# Side-chain changes in a nanobody designed against a glutaredoxin

The target was a glutaredoxin from Rhodospirillales, a member of a family of small thiol-disulfide redox proteins. The site comprised a strand region around its residues 57 to 62, the helical surface from 67 to 78, and a patch at 44 to 47.

Target sequence: MKVEIYTKETCMFCHKAKAWFAEHNIPYEEKDVGTTAAFSAMQERVPGAKTVPQILIDGHVIGGWDNLSAYAEPILKKLRTAYPA

Starting nanobody: QVQLQESGGGLVQAGGSLRLSCAASGRTSSISQTGWFRQAPGKEREFVAAVVFLLEVTYYADSVKGRFTISRDNAKNTVFLQMNSLKPEDTAVYYCAGANGIIYPDRADEYAYWGKGTQVTVSS

Modelled complex:
Amino acid sequence: MKVEIYTKETCMFCHKAKAWFAEHNIPYEEKDVGTTAAFSAMQERVPGAKTVPQILIDGHVIGGWDNLSAYAEPILKKLRTAYPA
Amino acid sequence: QVQLQESGGGLVQAGGSLRLSCAASGRTSSISQTGWFRQAPGKEREFVAAVVFLLEVTYYADSVKGRFTISRDNAKNTVFLQMNSLKPEDTAVYYCAGANGIIYPDRADEYAYWGKGTQVTVSS
């Protein structure tokens, strides 16, 4: 089960998303979108995305921090099938 | 670049059953959630059911809870709505909708892709 997070350096909600995964001991791959090319590559994976973070789990788009927060309990339950506490 | 096609609508007597299908084509990997909505003449579109693919969780409007079941065939990129114990009040055009992320199930304006709809008519 693979977690990917698109981020920028000065992004408060990116820090919140990364902290949430780290707090629960869930590994993630961080993808910086600091260049126009990198941001465009994110938009190919996440149609319509205009902001970071953008979170994907096994290639399924979760969304940003608000989406992760709203579904935090069921997301963590799913992740625990691959990453036991 | 995602296309959704509903099928399985039709005319049925009250108490009967129908199974609707929502087939997705194109960039189907960008869809994380599918919802069903319905609209009767002169009424606003209303939420019916949704499934969040990764989490395998389902949501239902109170008016259909216990009668309708949403399910997914991942291998065929198809979502189904099994409608049992149909009532004349269920008569509507049924639309399937897809979202690029996981969203609140009943927020129609957050779904990015919409089918053209299929008519369901329940006679008394």
């Amino acid at each position: 089960m693979k977690v990917e997070i698109y981020t920028k350096e000065t992004c408060m909600f990116c820090h919140k998303a990364k902290a949430w995964f780290a707090e629960h001991n869930i590994p993630y791959e961080e993808k910086d979108v600091g260049t126009t090319a990198a941001f465009s590559a994110m938009q190919e994976r996440v149609p319509g995305a205009k902001t970071v973070p953008q979170i994907l789990i096994d290639g399924h788009v979760i969304g940003g921090w608000d989406n992760l927060s709203a579904y935090a309990e069921p997301i963590l339950k799913k992740l625990r099938t691959a990453y036991p506490a | 670049q995602v296309q959704l096609q509903e099928s399985g609508g039709g005319l049925v007597q009250a108490g009967g059953s129908l199974r609707l299908s929502c087939a997705a084509s194109g960039r189907t990997s960008s869809i994380s959630q599918t919802g069903w909505f319905r609209q009767a003449p002169g009424k606003e579109r209303e939420f019916v059911a949704a499934v969040v693919f990764l989490l395998e969780v389902t949501y239902y409007a109170d008016s259909v809870k216990g009668r309708f079941t949403i399910s997914r065939d991942n291998a065929k990129n198809t979502v189904f709505l099994q409608m049992n114990s149909l009532k004349p009040e269920d008569t509507a055009v049924y639309y399937c909708a897809g979202a690029n992320g996981i969203i609140y199930p009943d927020r129609a304006d957050e779904y990015a892709y919409w089918g053209k709809g299929t008519q369901v008519t329940v006679s008394s």

Residues were numbered sequentially along each chain, without an antibody numbering scheme. All structures were computed, and every statement about binding rested on a prediction rather than a measurement. Each variant was made from, and compared with, the best design so far, called the working design.

## Q33Y + E56H

Predicted affinity decreased sharply with Q33Y + E56H. The binder's Gln33 (CDR1) had only grazed target Tyr71, and its Glu56 (CDR2) target Lys78. The variant could not be placed reliably on the target. Crowding by the tyrosine or loss of negative charge near the lysine may have contributed, but the changes were not separated.

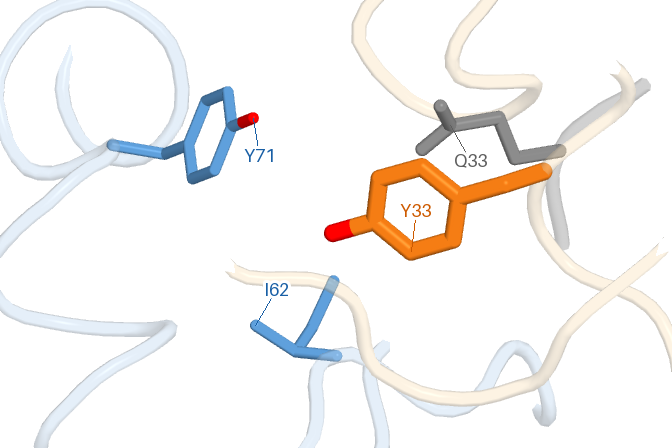
Q33Y is shown with target Ile62 and Tyr71, the old side chain in gray, the new in orange and the target residues in blue. Only one of the repeated predictions is pictured each time, with dashes for its possible hydrogen bonds; the discussion ignores those that don't recur across predictions.

## L54Q

L54Q caused a large decrease in predicted affinity. Leu54, in CDR2, had rested against target Ile57 and His60, whereas glutamine left the binding mode uncertain. A polar amide probably sat poorly on a patch suited to a hydrophobic group.

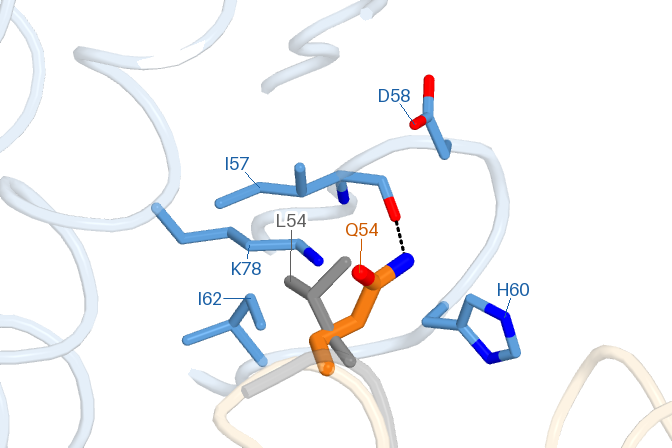
L54Q is shown with target Ile57, Asp58, His60, Ile62 and Lys78.

## I103L

With I103L, in CDR3, predicted affinity decreased. The backbone of binder residue 103 kept its hydrogen bond to target Tyr71, but the binder's Tyr59 stopped packing against that ring. The altered branching may have shifted the loop.

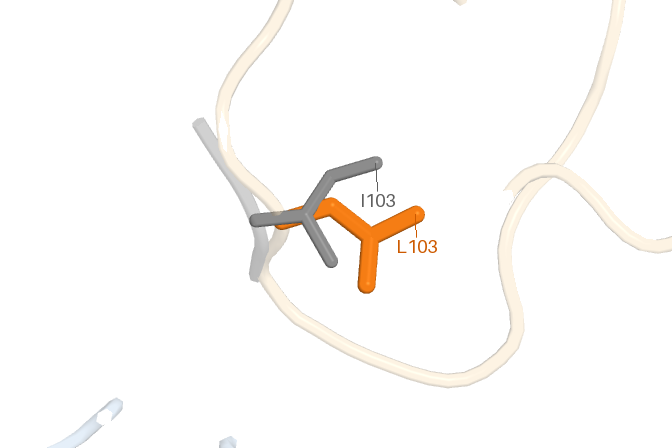
I103L is shown with no target residue near enough to draw.

## P105I

P105I also lowered predicted affinity. Both side chains at this CDR3 position merely brushed target Tyr71, so the contacts offered no explanation. Proline's rigidity may have supported the loop's shape.

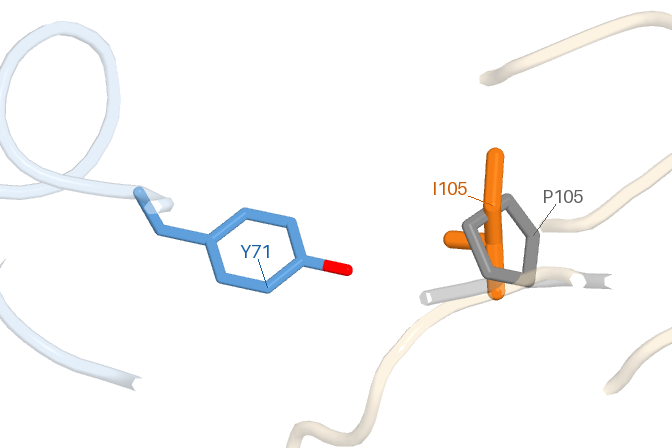
P105I is shown with target Tyr71.

## R27H + S30V

The CDR1 pair R27H + S30V left predicted affinity essentially unchanged, and was not kept. His27 lost the salt bridge that Arg27 had made with target Glu44, while Val30 lay against target Pro47 as serine had. Either the bridge contributed little or valine compensated for it.

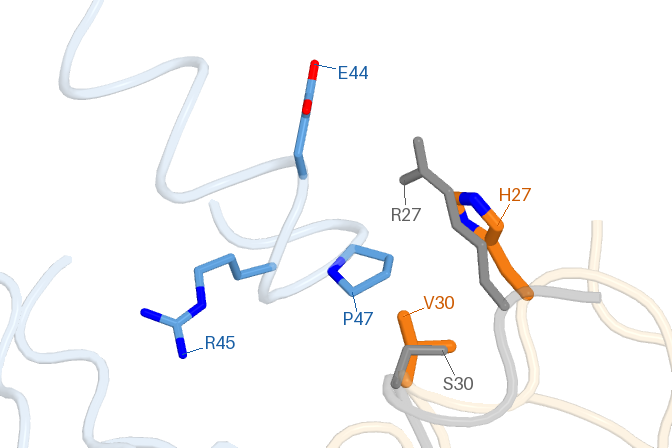
R27H + S30V is shown with target Glu44, Arg45 and Pro47.

## L54N + Y59F

A steep decrease in predicted affinity followed L54N + Y59F, and no dependable complex emerged. In CDR2, an amide again replaced the leucine on target Ile57 and His60, while the tyrosine against target Tyr71 lost its hydroxyl. The resemblance to L54Q pointed to Asn54, although Phe59 was not tested alone.

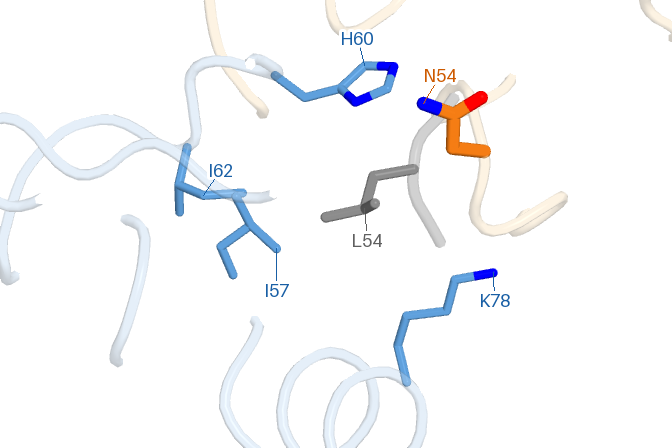
L54N is shown with target Ile57, His60, Ile62 and Lys78, with the variant superimposed on the earlier design's pose.

## L54R + Y104K

For L54R + Y104K, predicted affinity decreased greatly. Positive charges replaced both the leucine on target Ile57 and His60 and the CDR3 tyrosine on target Ala70, and the nanobody's placement became unreliable. Arginine would plausibly be unwelcome on a hydrophobic patch beside target Lys78, but the pair did not isolate it.

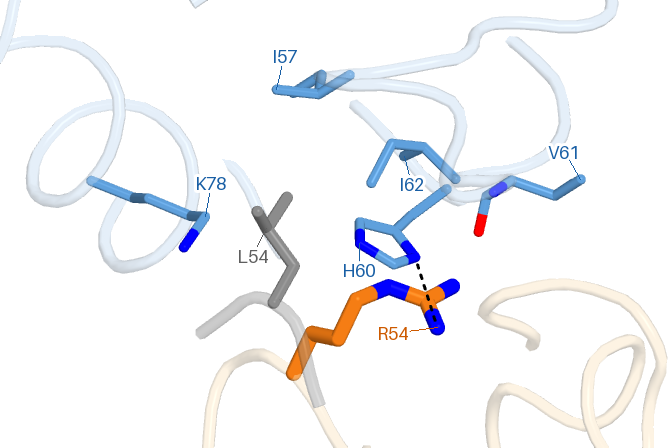
L54R is shown with target Ile57, His60, Val61, Ile62 and Lys78.

## Y59V + I102N

Y59V + I102N produced a large decrease in predicted affinity. Ile102, in CDR3, had packed among target Ile62, Tyr71 and Ile75, its backbone hydrogen-bonded to Asn67 and to the backbone of Ile62. Asn102 only skimmed Val61, Ile62 and Asn67, and Val59 had no lasting hold on the target.

Elsewhere, the binder's Ser30, Ser32 and Leu55 lost contacts with target Pro47, Val61 and Pro74, respectively, while its Val57 met Pro74 and its Tyr104 engaged Asp66. Removing so much nonpolar surface apparently let the nanobody shift.

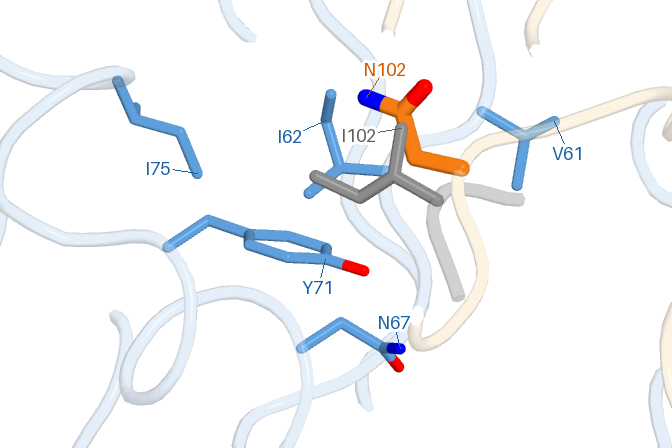
I102N is shown with target Val61, Ile62, Asn67, Tyr71 and Ile75.

## S32M

Predicted affinity decreased with S32M, in CDR1. Serine had hydrogen-bonded to the backbone of target Val61, whereas methionine leaned on target His60. The added packing seemingly did not repay the loss of a well-placed hydroxyl.

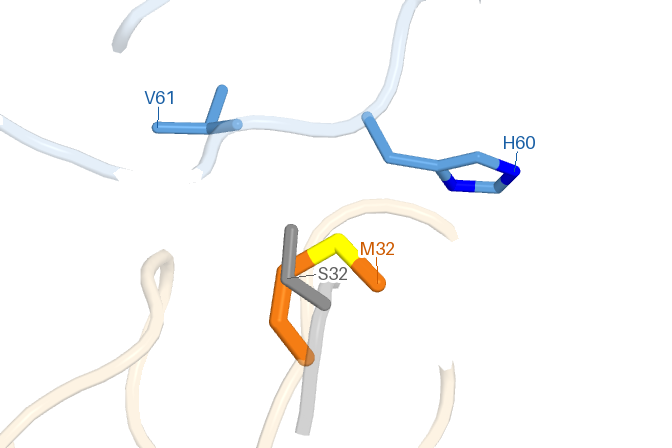
S32M is shown with target His60 and Val61.

## L54Q + I102V

Combining L54Q + I102V decreased predicted affinity drastically and gave no trustworthy pose. Valine shortened the side chain that had lain among target Ile62, Tyr71 and Ile75. Because Gln54 alone had already been this damaging, little could be learned about Val102.

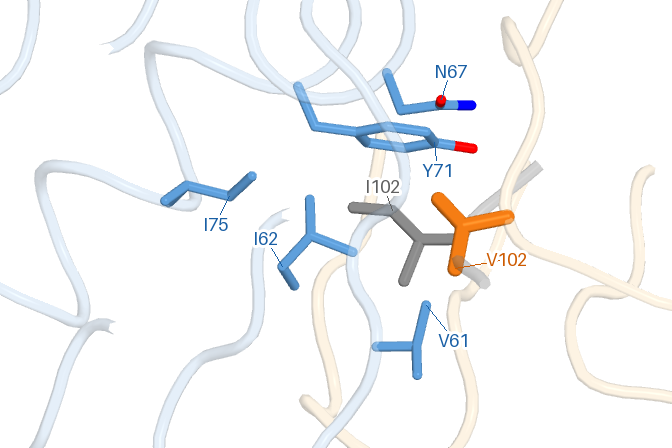
I102V is shown with target Val61, Ile62, Asn67, Tyr71 and Ile75.

## L55W

L55W brought a severe decrease in predicted affinity. Leu55, in CDR2, had nestled against target Tyr71, Pro74, Ile75 and Lys78, and with tryptophan the complex could not be modelled confidently. The indole was probably too bulky for this helical surface.

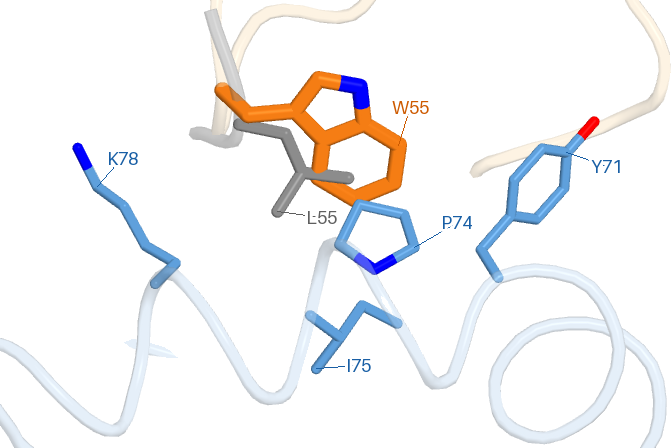
L55W is shown with target Tyr71, Pro74, Ile75 and Lys78.

## I102L

I102L increased predicted affinity and became the working design. Leucine preserved the backbone hydrogen bonds to target Ile62 and Asn67 and the packing on Ile62, Tyr71 and Ile75. With the same partners before and after, a better fit of leucine's shape was only an inference.

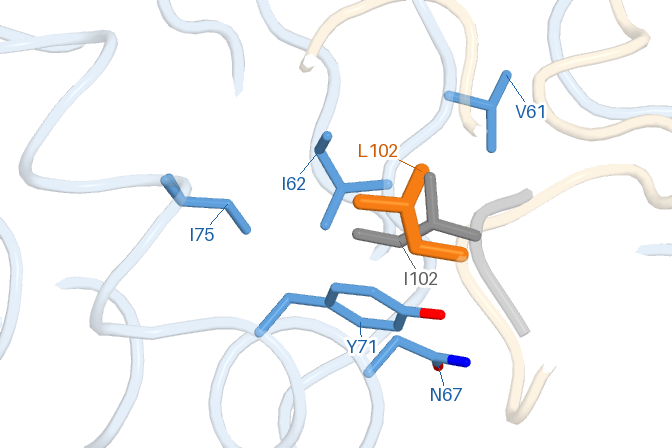
I102L is shown with target Val61, Ile62, Asn67, Tyr71 and Ile75.

## V52I + V57E

Predicted affinity increased with the CDR2 pair V52I + V57E, and both changes were carried forward. Ile52 packed on target Tyr71 as valine had, perhaps more fully with its extra carbon. Glu57 lightly touched target Pro74, where valine had made no steady contact, and the binder's Leu55 lost its packing on target Lys78. Neither change could be credited alone.

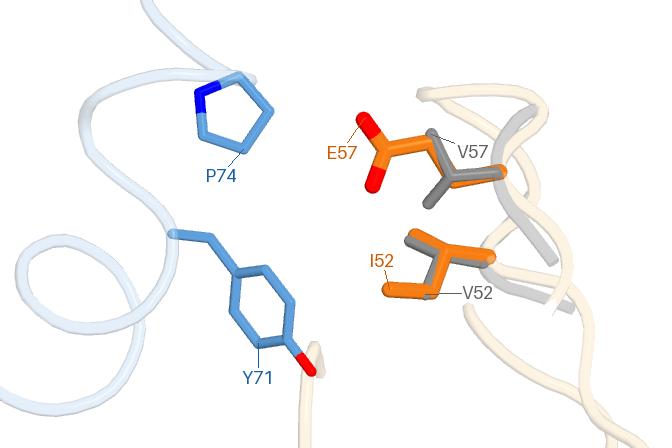
V52I + V57E is shown with target Tyr71 and Pro74.

## L54F + Y104K

L54F + Y104K raised predicted affinity, and the pair joined the working design. By then Leu54 lay against target Ile57, His60 and Lys78. Phenylalanine kept these partners, reached Met1 and Ile62, and hydrogen-bonded through its backbone to Lys78. The binder's Glu56 gained a salt bridge with Lys78, and its Leu55 recovered packing on Tyr71.

Tyr104 had become marginal, just touching target Ala70 and Tyr71, and Lys104 only brushed Tyr71. The contacts therefore suggested, without proving, that the broader hydrophobic ring at 54 drove the gain. Lysine's acceptance here also cast further suspicion on the arginine in L54R + Y104K.

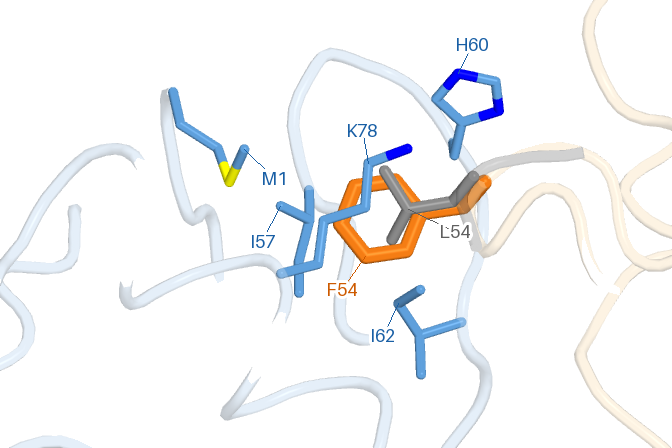
L54F is shown with target Met1, Ile57, His60, Ile62 and Lys78.

## E110L

E110L made no appreciable difference to predicted affinity and was not retained. Neither side chain at this CDR3 position consistently reached the target, so the added hydrophobic surface presumably had nothing to bind.

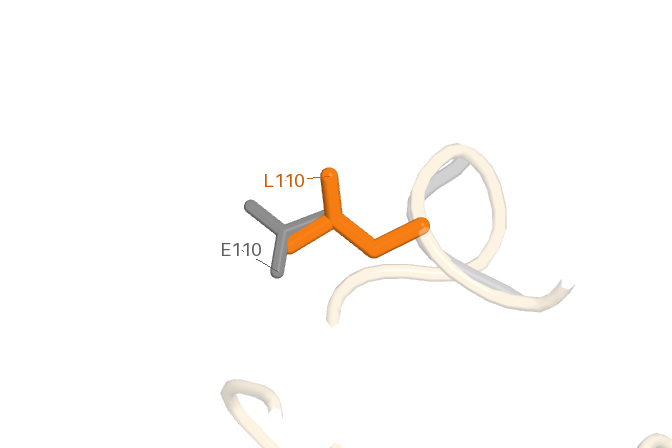
E110L is shown with no target residue within drawing distance.

## I52V + F53L

Under I52V + F53L, predicted affinity decreased. Val52 still packed on target Tyr71, but Leu53 lost phenylalanine's faint contact with target His60. The binder's Phe54 left target Met1 and its Glu56 lost the bridge to Lys78, although its Arg27 gained a hydrogen bond to the backbone of Glu44. The smaller side chains, singly or together, may have supported CDR2 less well.

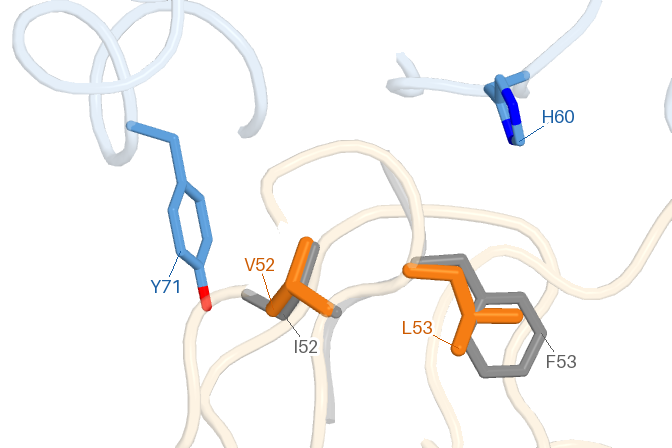
I52V + F53L is shown with target His60 and Tyr71.

## The resulting design

The best design carried V52I + L54F + V57E + I102L + Y104K. Its interface was modelled with confidence, and its predicted affinity was far above that of the starting nanobody.

Final sequence: QVQLQESGGGLVQAGGSLRLSCAASGRTSSISQTGWFRQAPGKEREFVAAVIFFLEETYYADSVKGRFTISRDNAKNTVFLQMNSLKPEDTAVYYCAGANGLIKPDRADEYAYWGKGTQVTVSS

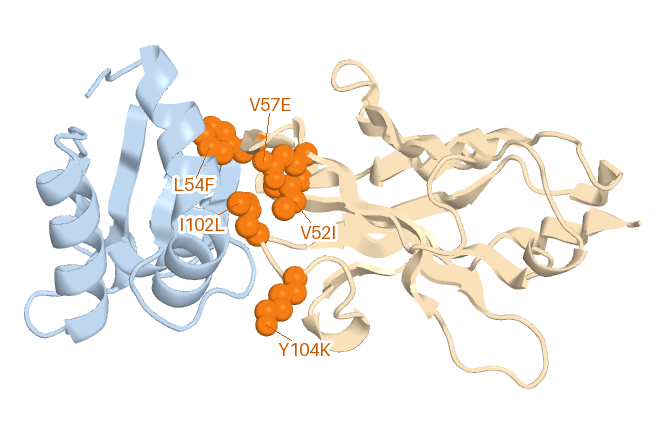
The final complex is shown with the target in pale blue, the binder in pale orange and the side chains that differ from the start as orange spheres.

## What the target wanted from a binder

The predictions favored a hydrophobic core built from CDR2 and CDR3. Leucine suited binder position 102, among target Ile62, Tyr71 and Ile75. The best design also placed phenylalanine at 54 on the patch around target Ile57 and His60, leucine at 55 against the helix, and isoleucine at 52 on Tyr71.

Around this core, the predictions favored the binder's Ser32, bonded to the target's Val61 backbone, and its Ile103 and Pro105 in CDR3. Keeping Phe53 and the Glu56 opposite target Lys78 also seemed prudent, though both were changed only in pairs. Binder positions 27, 30, 104 and 110 appeared more tolerant. The choices to avoid were polar or charged side chains at 54, tryptophan at 55, methionine at 32 and, on less direct evidence, a polar residue at 102.